The target is a DUF385 domain-containing protein from Streptomyces. Its binding site is a largely nonpolar stretch of helices and loops near the N-terminus, bordered by several arginines.

Target sequence: MSGRADTVDDWKPPPVAIARAANRIVRPLLMSPLHVLVSRRLMLLEYTGRRTGTRYRIPVAYRPWGDDCDEILATSVGTGWPVNLRGGRPVRLRLRGRWRTAEPRVVEDPAQVADLLGDLAGRQGPGAVAALRVGLPGDRQPTRDELLLAGSRVRVGRFRITG

The binder is a 93-residue miniprotein that meets this site with two helices.

Starting sequence: GLEELKREEEFLERVLKKAKREEKEIAKPAKEIRKEGYEVVKMKKRGEISQEEFNAFSDRWFKIQDKKVDAAFLREGAEEQLKIVRERRRRAR

Backbone model:
């Protein structure tokens, strides 16, 4: 009983609900003139579902990555897109008002995700990691335990921009 | 069992109540900042504000929209789970 009271504030919605709400609220914003207010932090990921051939266009939080700024990092926001991208097939990204082609590489190992998020926090500041919406603090560096917990819950996509 | 399902339903109803309260609290600020956003975008196009001023507004905008989005995630998630739990309770009777 007490554990449930303690967990109300920590309750996490299921991924499908996150995806539905994000599509309802965020996708129209990114396709509107107001996108300029948020397109530094949010993109649309367009990919084809492997089973049905259905084209999906979903909002995803991202950060620039790589020494040459030729990559971006993105995290799963309650959707199954990482599973669909394991094969590395090119996808399209709507980045800052323009469509780009990218090659995805999915990072699923919790320790590797934790290392990557820690590196991001160190290089770009904790606010950059908080912008990926993985439950890490934005006003201080995350602890190793916090990074490992996030790494156990989150998958990361590394997208190399090719066109 | 049935008693566990009842406890889970009551827990999720508390989550839903919290989410609805948060949505209500952010609704007006979110609507107002959205209206201001259209004006700020126009001002930036006309050169009436600096890039620095635009970025500062963008940060305020994003903070408010994040709160709106987070509350929506919580509400829709609780509603989805409540439907499942309530159906299970109905079948267990």
């Amino acid at each position: 009983m007490s554990g449930r009271a303690d967990t109300v504030d920590d309750w996490k919605p299921p991924p499908v609900a996150i995806a539905r709400a994000a599509n309802r609220i965020v996708r129209p914003l990114l396709m509107s003139p107001l996108h300029v207010l948020v397109s530094r932090r949010l993109m649309l990921l367009e990919y084809t579902g492997r089973r049905t051939g259905t084209r999906y266009r979903i909002p995803v939080a991202y950060r620039p990555w790589g020494d040459d700024c030729d990559e971006i990092l993105a995290t799963s926001v309650g959707t199954g897109w990482p599973v669909n991208l394991r094969g590395g097939r090119p996808v399209r990204l709507r980045l800052r008002g323009r469509w780009r082609t990218a090659e995805p590489r999915v990072v699923e190992d919790p320790a590797q995700v934790a290392d990557l998020l820690g590196d991001l926090a160190g290089r770009q500041g904790p606010g950059a990691v908080a912008a990926l919406r993985v439950g890490l603090p934005g006003d201080r560096q995350p602890t190793r335990d916090e990074l490992l917990l996030a790494g156990s819950r989150v998958r990361v996509g590394r997208f190399r921009i090719t066109g | 069992g049935l008693e566990e399902l009842k406890r889970e339903e009551e827990f999720l109803e508390r989550v839903l109540k919290k989410a609805k309260r948060e949505e209500k609290e952010i609704a007006k600020p979110a609507k107002e900042i959205r209206k201001e956003g259209y004006e700020v975008v126009k001002m930036k196009k006309r050169g009436e504000i600096s890039q620095e001023e635009f970025n500062a507004f963008s940060d305020r905008w994003f903070k408010i929209q994040d709160k709106k989005v987070d509350a929506a995630f919580l509400r829709e998630g609780a509603e989805e789970q409540l439907k499942i739990v309530r159906e299970r309770r109905r079948r267990a009777r």

Nothing here has been measured: all structures and effects on binding are computed predictions. Each candidate makes one edit to the current lead, the best design so far, which at first is the starting sequence.

The first candidate has glutamate in place of Arg7, a residue of the binder's first helix with no stable contact to the target. Predicted binding is unchanged, and Arg7 stays. Glutamate finds no lasting partner either, which probably explains why reversing the charge matters so little.

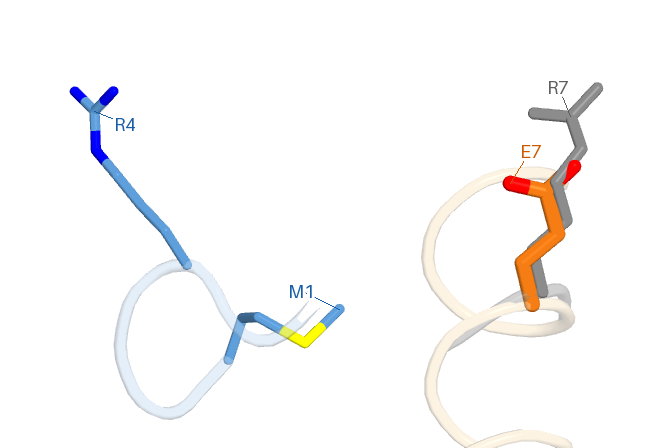
Glutamate (orange) in place of binder Arg7 (gray), with target Met1 and Arg4 (blue). The close-ups each come from a single predicted structure, whose polar contacts are dashed; a bond that most other predictions lack is treated as absent in the text.

On the binder's second helix, aspartate in place of Glu76 shortens a side chain that rests against target Ala21 and forms a salt bridge with target Arg24. Predicted affinity holds level, and the edit is not kept. Aspartate loses the Ala21 contact but preserves the salt bridge, suggesting that the extra reach is dispensable.

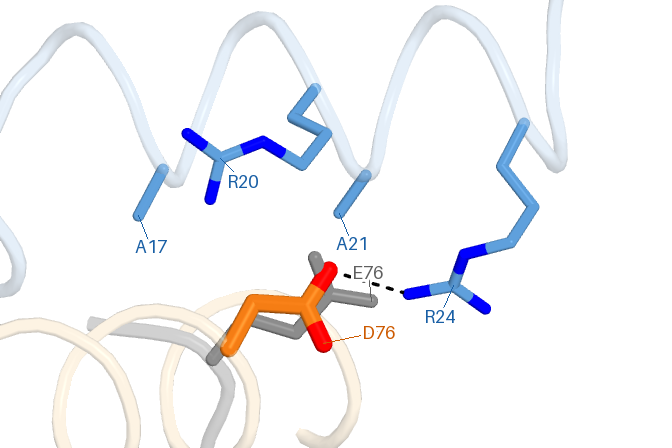
Aspartate in place of binder Glu76, with target Ala17, Arg20, Ala21 and Arg24.

Methionine in place of Asp66, also on the second helix, removes a salt bridge to target Arg133. Predicted affinity increases, and this candidate becomes the current lead. Met66 lies against target Leu42, while binder Val69 gains contact with target Val26. A flexible nonpolar side chain may suit this spot better than a carboxylate, which is costly to withdraw from water.

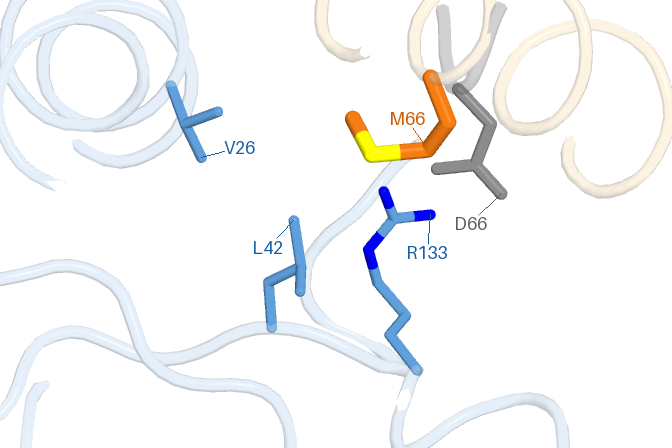
Methionine in place of binder Asp66, with target Val26, Leu42 and Arg133.

Proline in place of Leu74 alters a second-helix residue that leans on target Trp11. The predicted effect is negative, so leucine remains. Proline only grazes target Trp11 and Pro13. Binder Ala78 also loses Trp11 and binder Val69 loses target Val26, although binder Trp61 gains target Leu34. Lacking a backbone amide hydrogen, proline probably distorts the helix as well as removing leucine's packing surface.

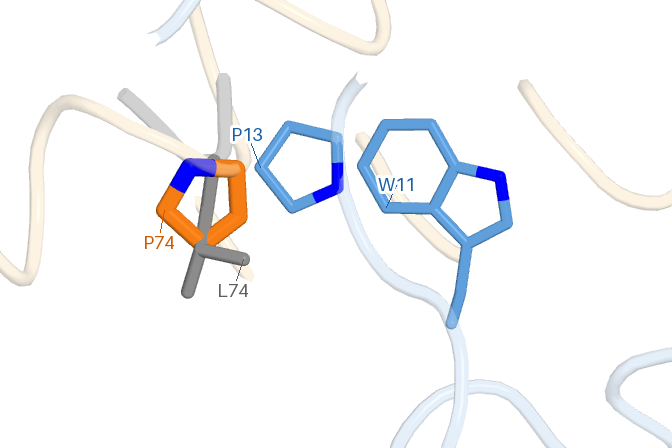
Proline in place of binder Leu74, with target Trp11 and Pro13.

Tryptophan in place of Phe73 enlarges the neighbouring side chain, which covers target Ile18, Ala21 and Ala22. Predicted binding is essentially unchanged, and the current lead stands. The indole contacts target Pro13, Ala17 and Ile18 and hydrogen-bonds to the backbone of Pro14. Binder Trp61, Gln65 and Lys68 pick up target Leu34, Leu29 and Ile25, respectively, while binder Val69 leaves target Val26. The cost of accommodating a larger ring may offset these gains.

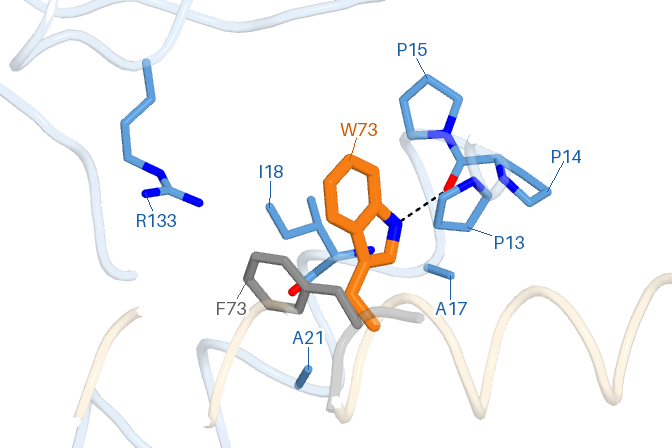
Tryptophan in place of binder Phe73, with target Pro13, Pro14, Ala17, Ile18 and Ala21.

Tryptophan in place of Gly37 adds a side chain where the binder's first helix lightly brushes target Leu34 and Leu37. Predicted affinity decreases sharply, and glycine is retained. The candidate cannot be placed reliably on the target, so its contacts are unknown. Glycine probably permits a close approach that leaves no room for an indole.

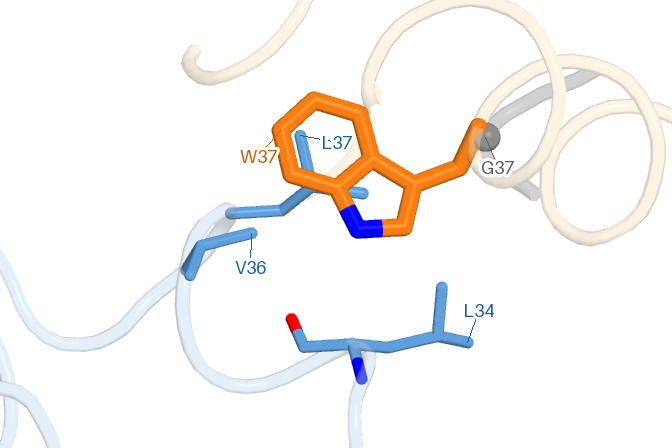
Tryptophan in place of binder Gly37, overlaid on the current lead's pose, with target Leu34, Val36 and Leu37.

Alanine in place of Phe73 removes the ring that lies over target Ile18, Ala21 and Ala22. Predicted binding is improved, and the edit joins Met66 in the current lead. Ala73 touches target Pro13, Ala17 and Ile18. Binder Trp61, Gln65 and Lys68 gain target Leu34, Leu29 and Ile25, respectively, while binder Val69 and Glu76 lose target Val26 and Ala21. Tryptophan at this position brings the same gains elsewhere without benefit, so they alone cannot explain the result. Perhaps alanine lets the helix settle without having to accommodate a ring.

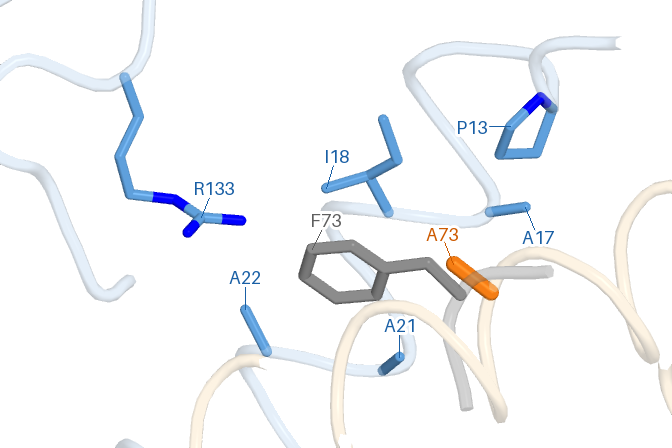
Alanine in place of binder Phe73, with target Pro13, Ala17, Ile18, Ala21 and Ala22.

In the first helix, leucine in place of Phe11 changes a residue that meets target Thr7, Val8 and Trp11. The predicted effect is neutral, and Phe11 stays. Leucine keeps Thr7 and Val8 but trades Trp11 for target Asp6. Binder Arg14 gains target Val8, and binder Lys18 loses its packing against target Asp9. An aromatic ring appears unnecessary here.

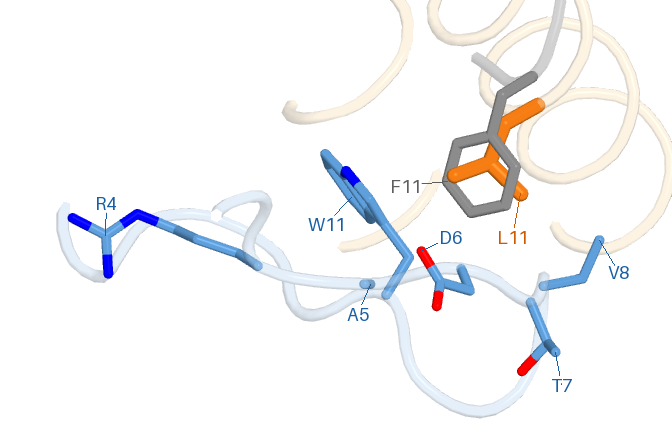
Leucine in place of binder Phe11, with target Asp6, Thr7, Val8 and Trp11.

Glycine in place of Gln81 deletes a second-helix side chain that, in the current lead, touches target Trp11. Predicted affinity is about the same, and the edit is set aside. Glycine makes no persistent contact, and binder Ala78 also parts from Trp11, so this end of the interface seems to contribute little.

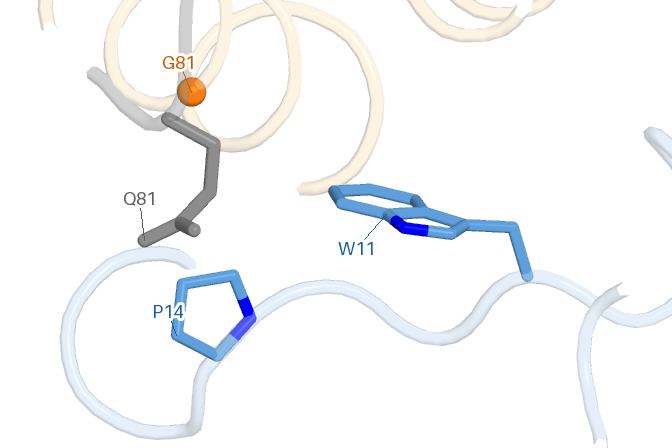
Glycine in place of binder Gln81, with target Trp11 and Pro14.

Isoleucine in place of Leu12 moves the branch point of a first-helix side chain that also sits against target Trp11. With predicted binding unchanged, leucine is kept. Isoleucine maintains the contact, presumably because it offers a similar amount of nonpolar surface.

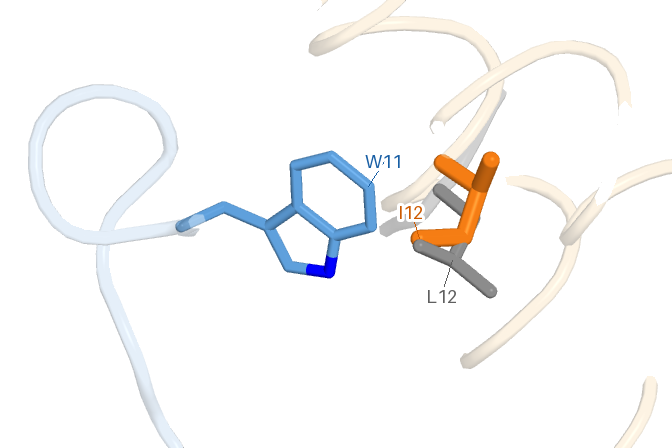
Isoleucine in place of binder Leu12, with target Trp11.

Phenylalanine in place of Trp61 puts a smaller ring where the second helix meets target Leu29, Leu34, Leu37 and Val38. The predicted effect is positive, and the current lead now carries Phe61 alongside Met66 and Ala73. Phenylalanine gives up Leu34 but keeps the other partners, and binder Asn55 gains a hydrogen bond to target Arg40. A compact ring with no polar group may fit this aliphatic cluster more comfortably.

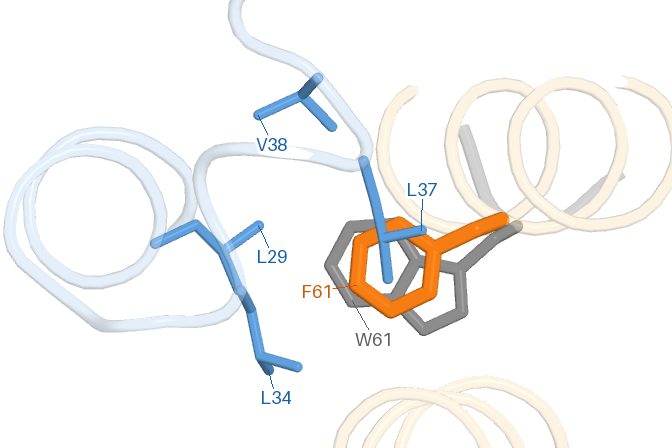
Phenylalanine in place of binder Trp61, with target Leu29, Leu34, Leu37 and Val38.

Lysine in place of Arg34 alters a first-helix residue that hydrogen-bonds to the backbone of target Ile25 and runs along target Leu29 and Leu34. No clear change in predicted affinity follows, and arginine remains. Lysine loses the hydrogen bond but still touches both leucines, suggesting that the bond adds little.

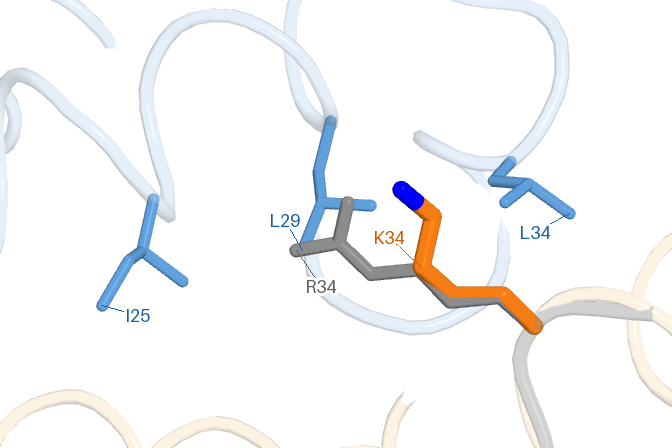
Lysine in place of binder Arg34, with target Ile25, Leu29 and Leu34.

Tyrosine in place of Leu12 brings an aromatic ring to a position in contact with target Trp11. Predicted binding is unchanged, as is the current lead. Tyrosine retains the contact, while binder Ala78 loses its own with Trp11. Since leucine, isoleucine and tyrosine fare alike, the position appears tolerant of shape.

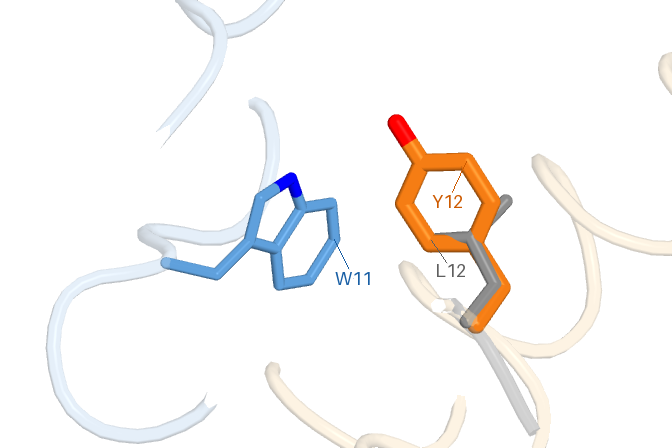
Tyrosine in place of binder Leu12, with target Trp11.

Tryptophan in place of Asn55 replaces the second-helix amide that hydrogen-bonds to target Arg40. The predicted effect is neutral, and the edit is not carried forward. The indole rests against Arg40 instead, so packing may compensate for the lost hydrogen bond.

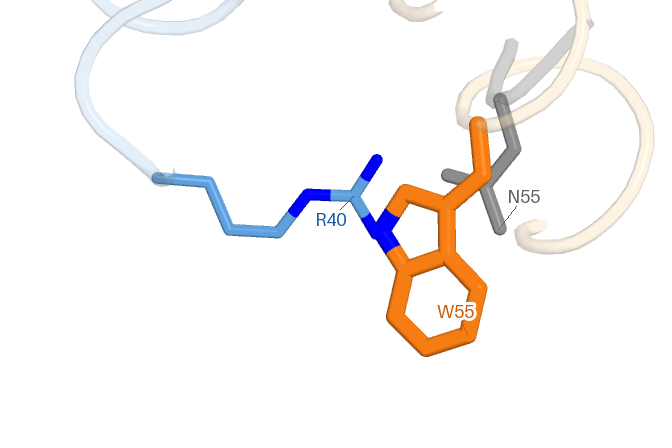
Tryptophan in place of binder Asn55, with target Arg40.

Tyrosine in place of Glu76 removes the charge that pairs with target Arg24. Predicted affinity stays much the same, and glutamate is retained. Tyrosine hydrogen-bonds to Arg24 and spreads over target Ala17, Arg20 and Ala21, while binder Glu23 takes up a salt bridge with Arg24. However, binder Lys18, Val69 and Ala78 lose packing against target Asp9, Ala22 and Trp11, respectively. Gains and losses plausibly cancel.

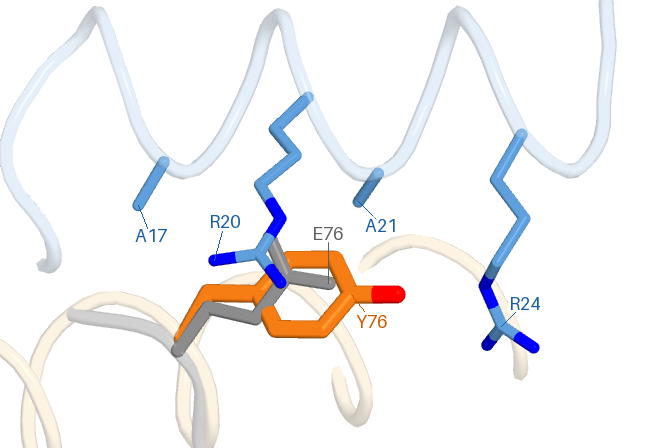
Tyrosine in place of binder Glu76, with target Ala17, Arg20, Ala21 and Arg24.

The best design overall has phenylalanine in place of Trp61, methionine in place of Asp66 and alanine in place of Phe73. Its predicted binding is greatly improved over the start, and its interface is modelled with confidence.

Final sequence: GLEELKREEEFLERVLKKAKREEKEIAKPAKEIRKEGYEVVKMKKRGEISQEEFNAFSDRFFKIQMKKVDAAALREGAEEQLKIVRERRRRAR

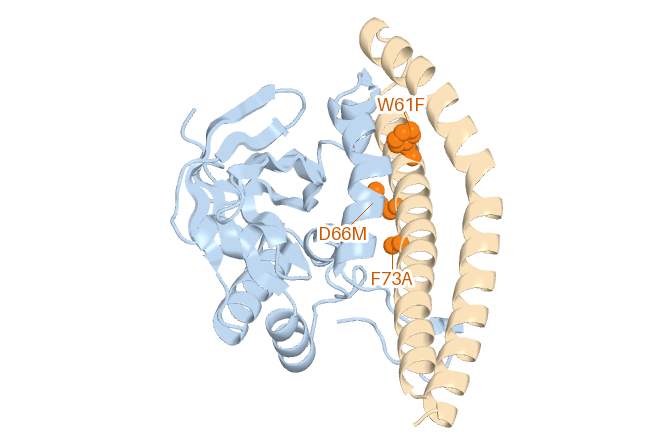
The final complex, with the target in pale blue, the binder in pale orange and side chains that differ from the start as orange spheres.

Against this target, the predictions favor a nonpolar binding face with carefully sized side chains. Binder Tyr38, Val41, Phe54, Phe57, Phe61 and Phe62 cover the patch around target Leu34, Leu37 and Val38, with phenylalanine preferred to tryptophan at position 61. Binder Val69 and Ala73 follow the target helix from Ile18 to Ile25, and alanine at position 73 does better than either aromatic residue tried. Position 66 favors methionine over aspartate, although its partner shifts from target Leu42 to Arg133 in the final model. Binder Phe11, Leu12, Val15 and Leu74 gather around target Trp11, with positions 11 and 12 accepting other sizeable, mostly nonpolar residues.

Around this core, binder Asp59, Asp70, Glu76 and Glu80 pair with target Arg41, Arg133, Arg24 and Arg20, respectively, and binder Lys18 pairs with target Asp9. Of these positions only 76 is varied, and it accepts a shorter acid or tyrosine. The predictions argue against proline at position 74 within the second helix and, most strongly, against a bulky residue at position 37, where glycine appears to let the binder lie close to the target's leucines.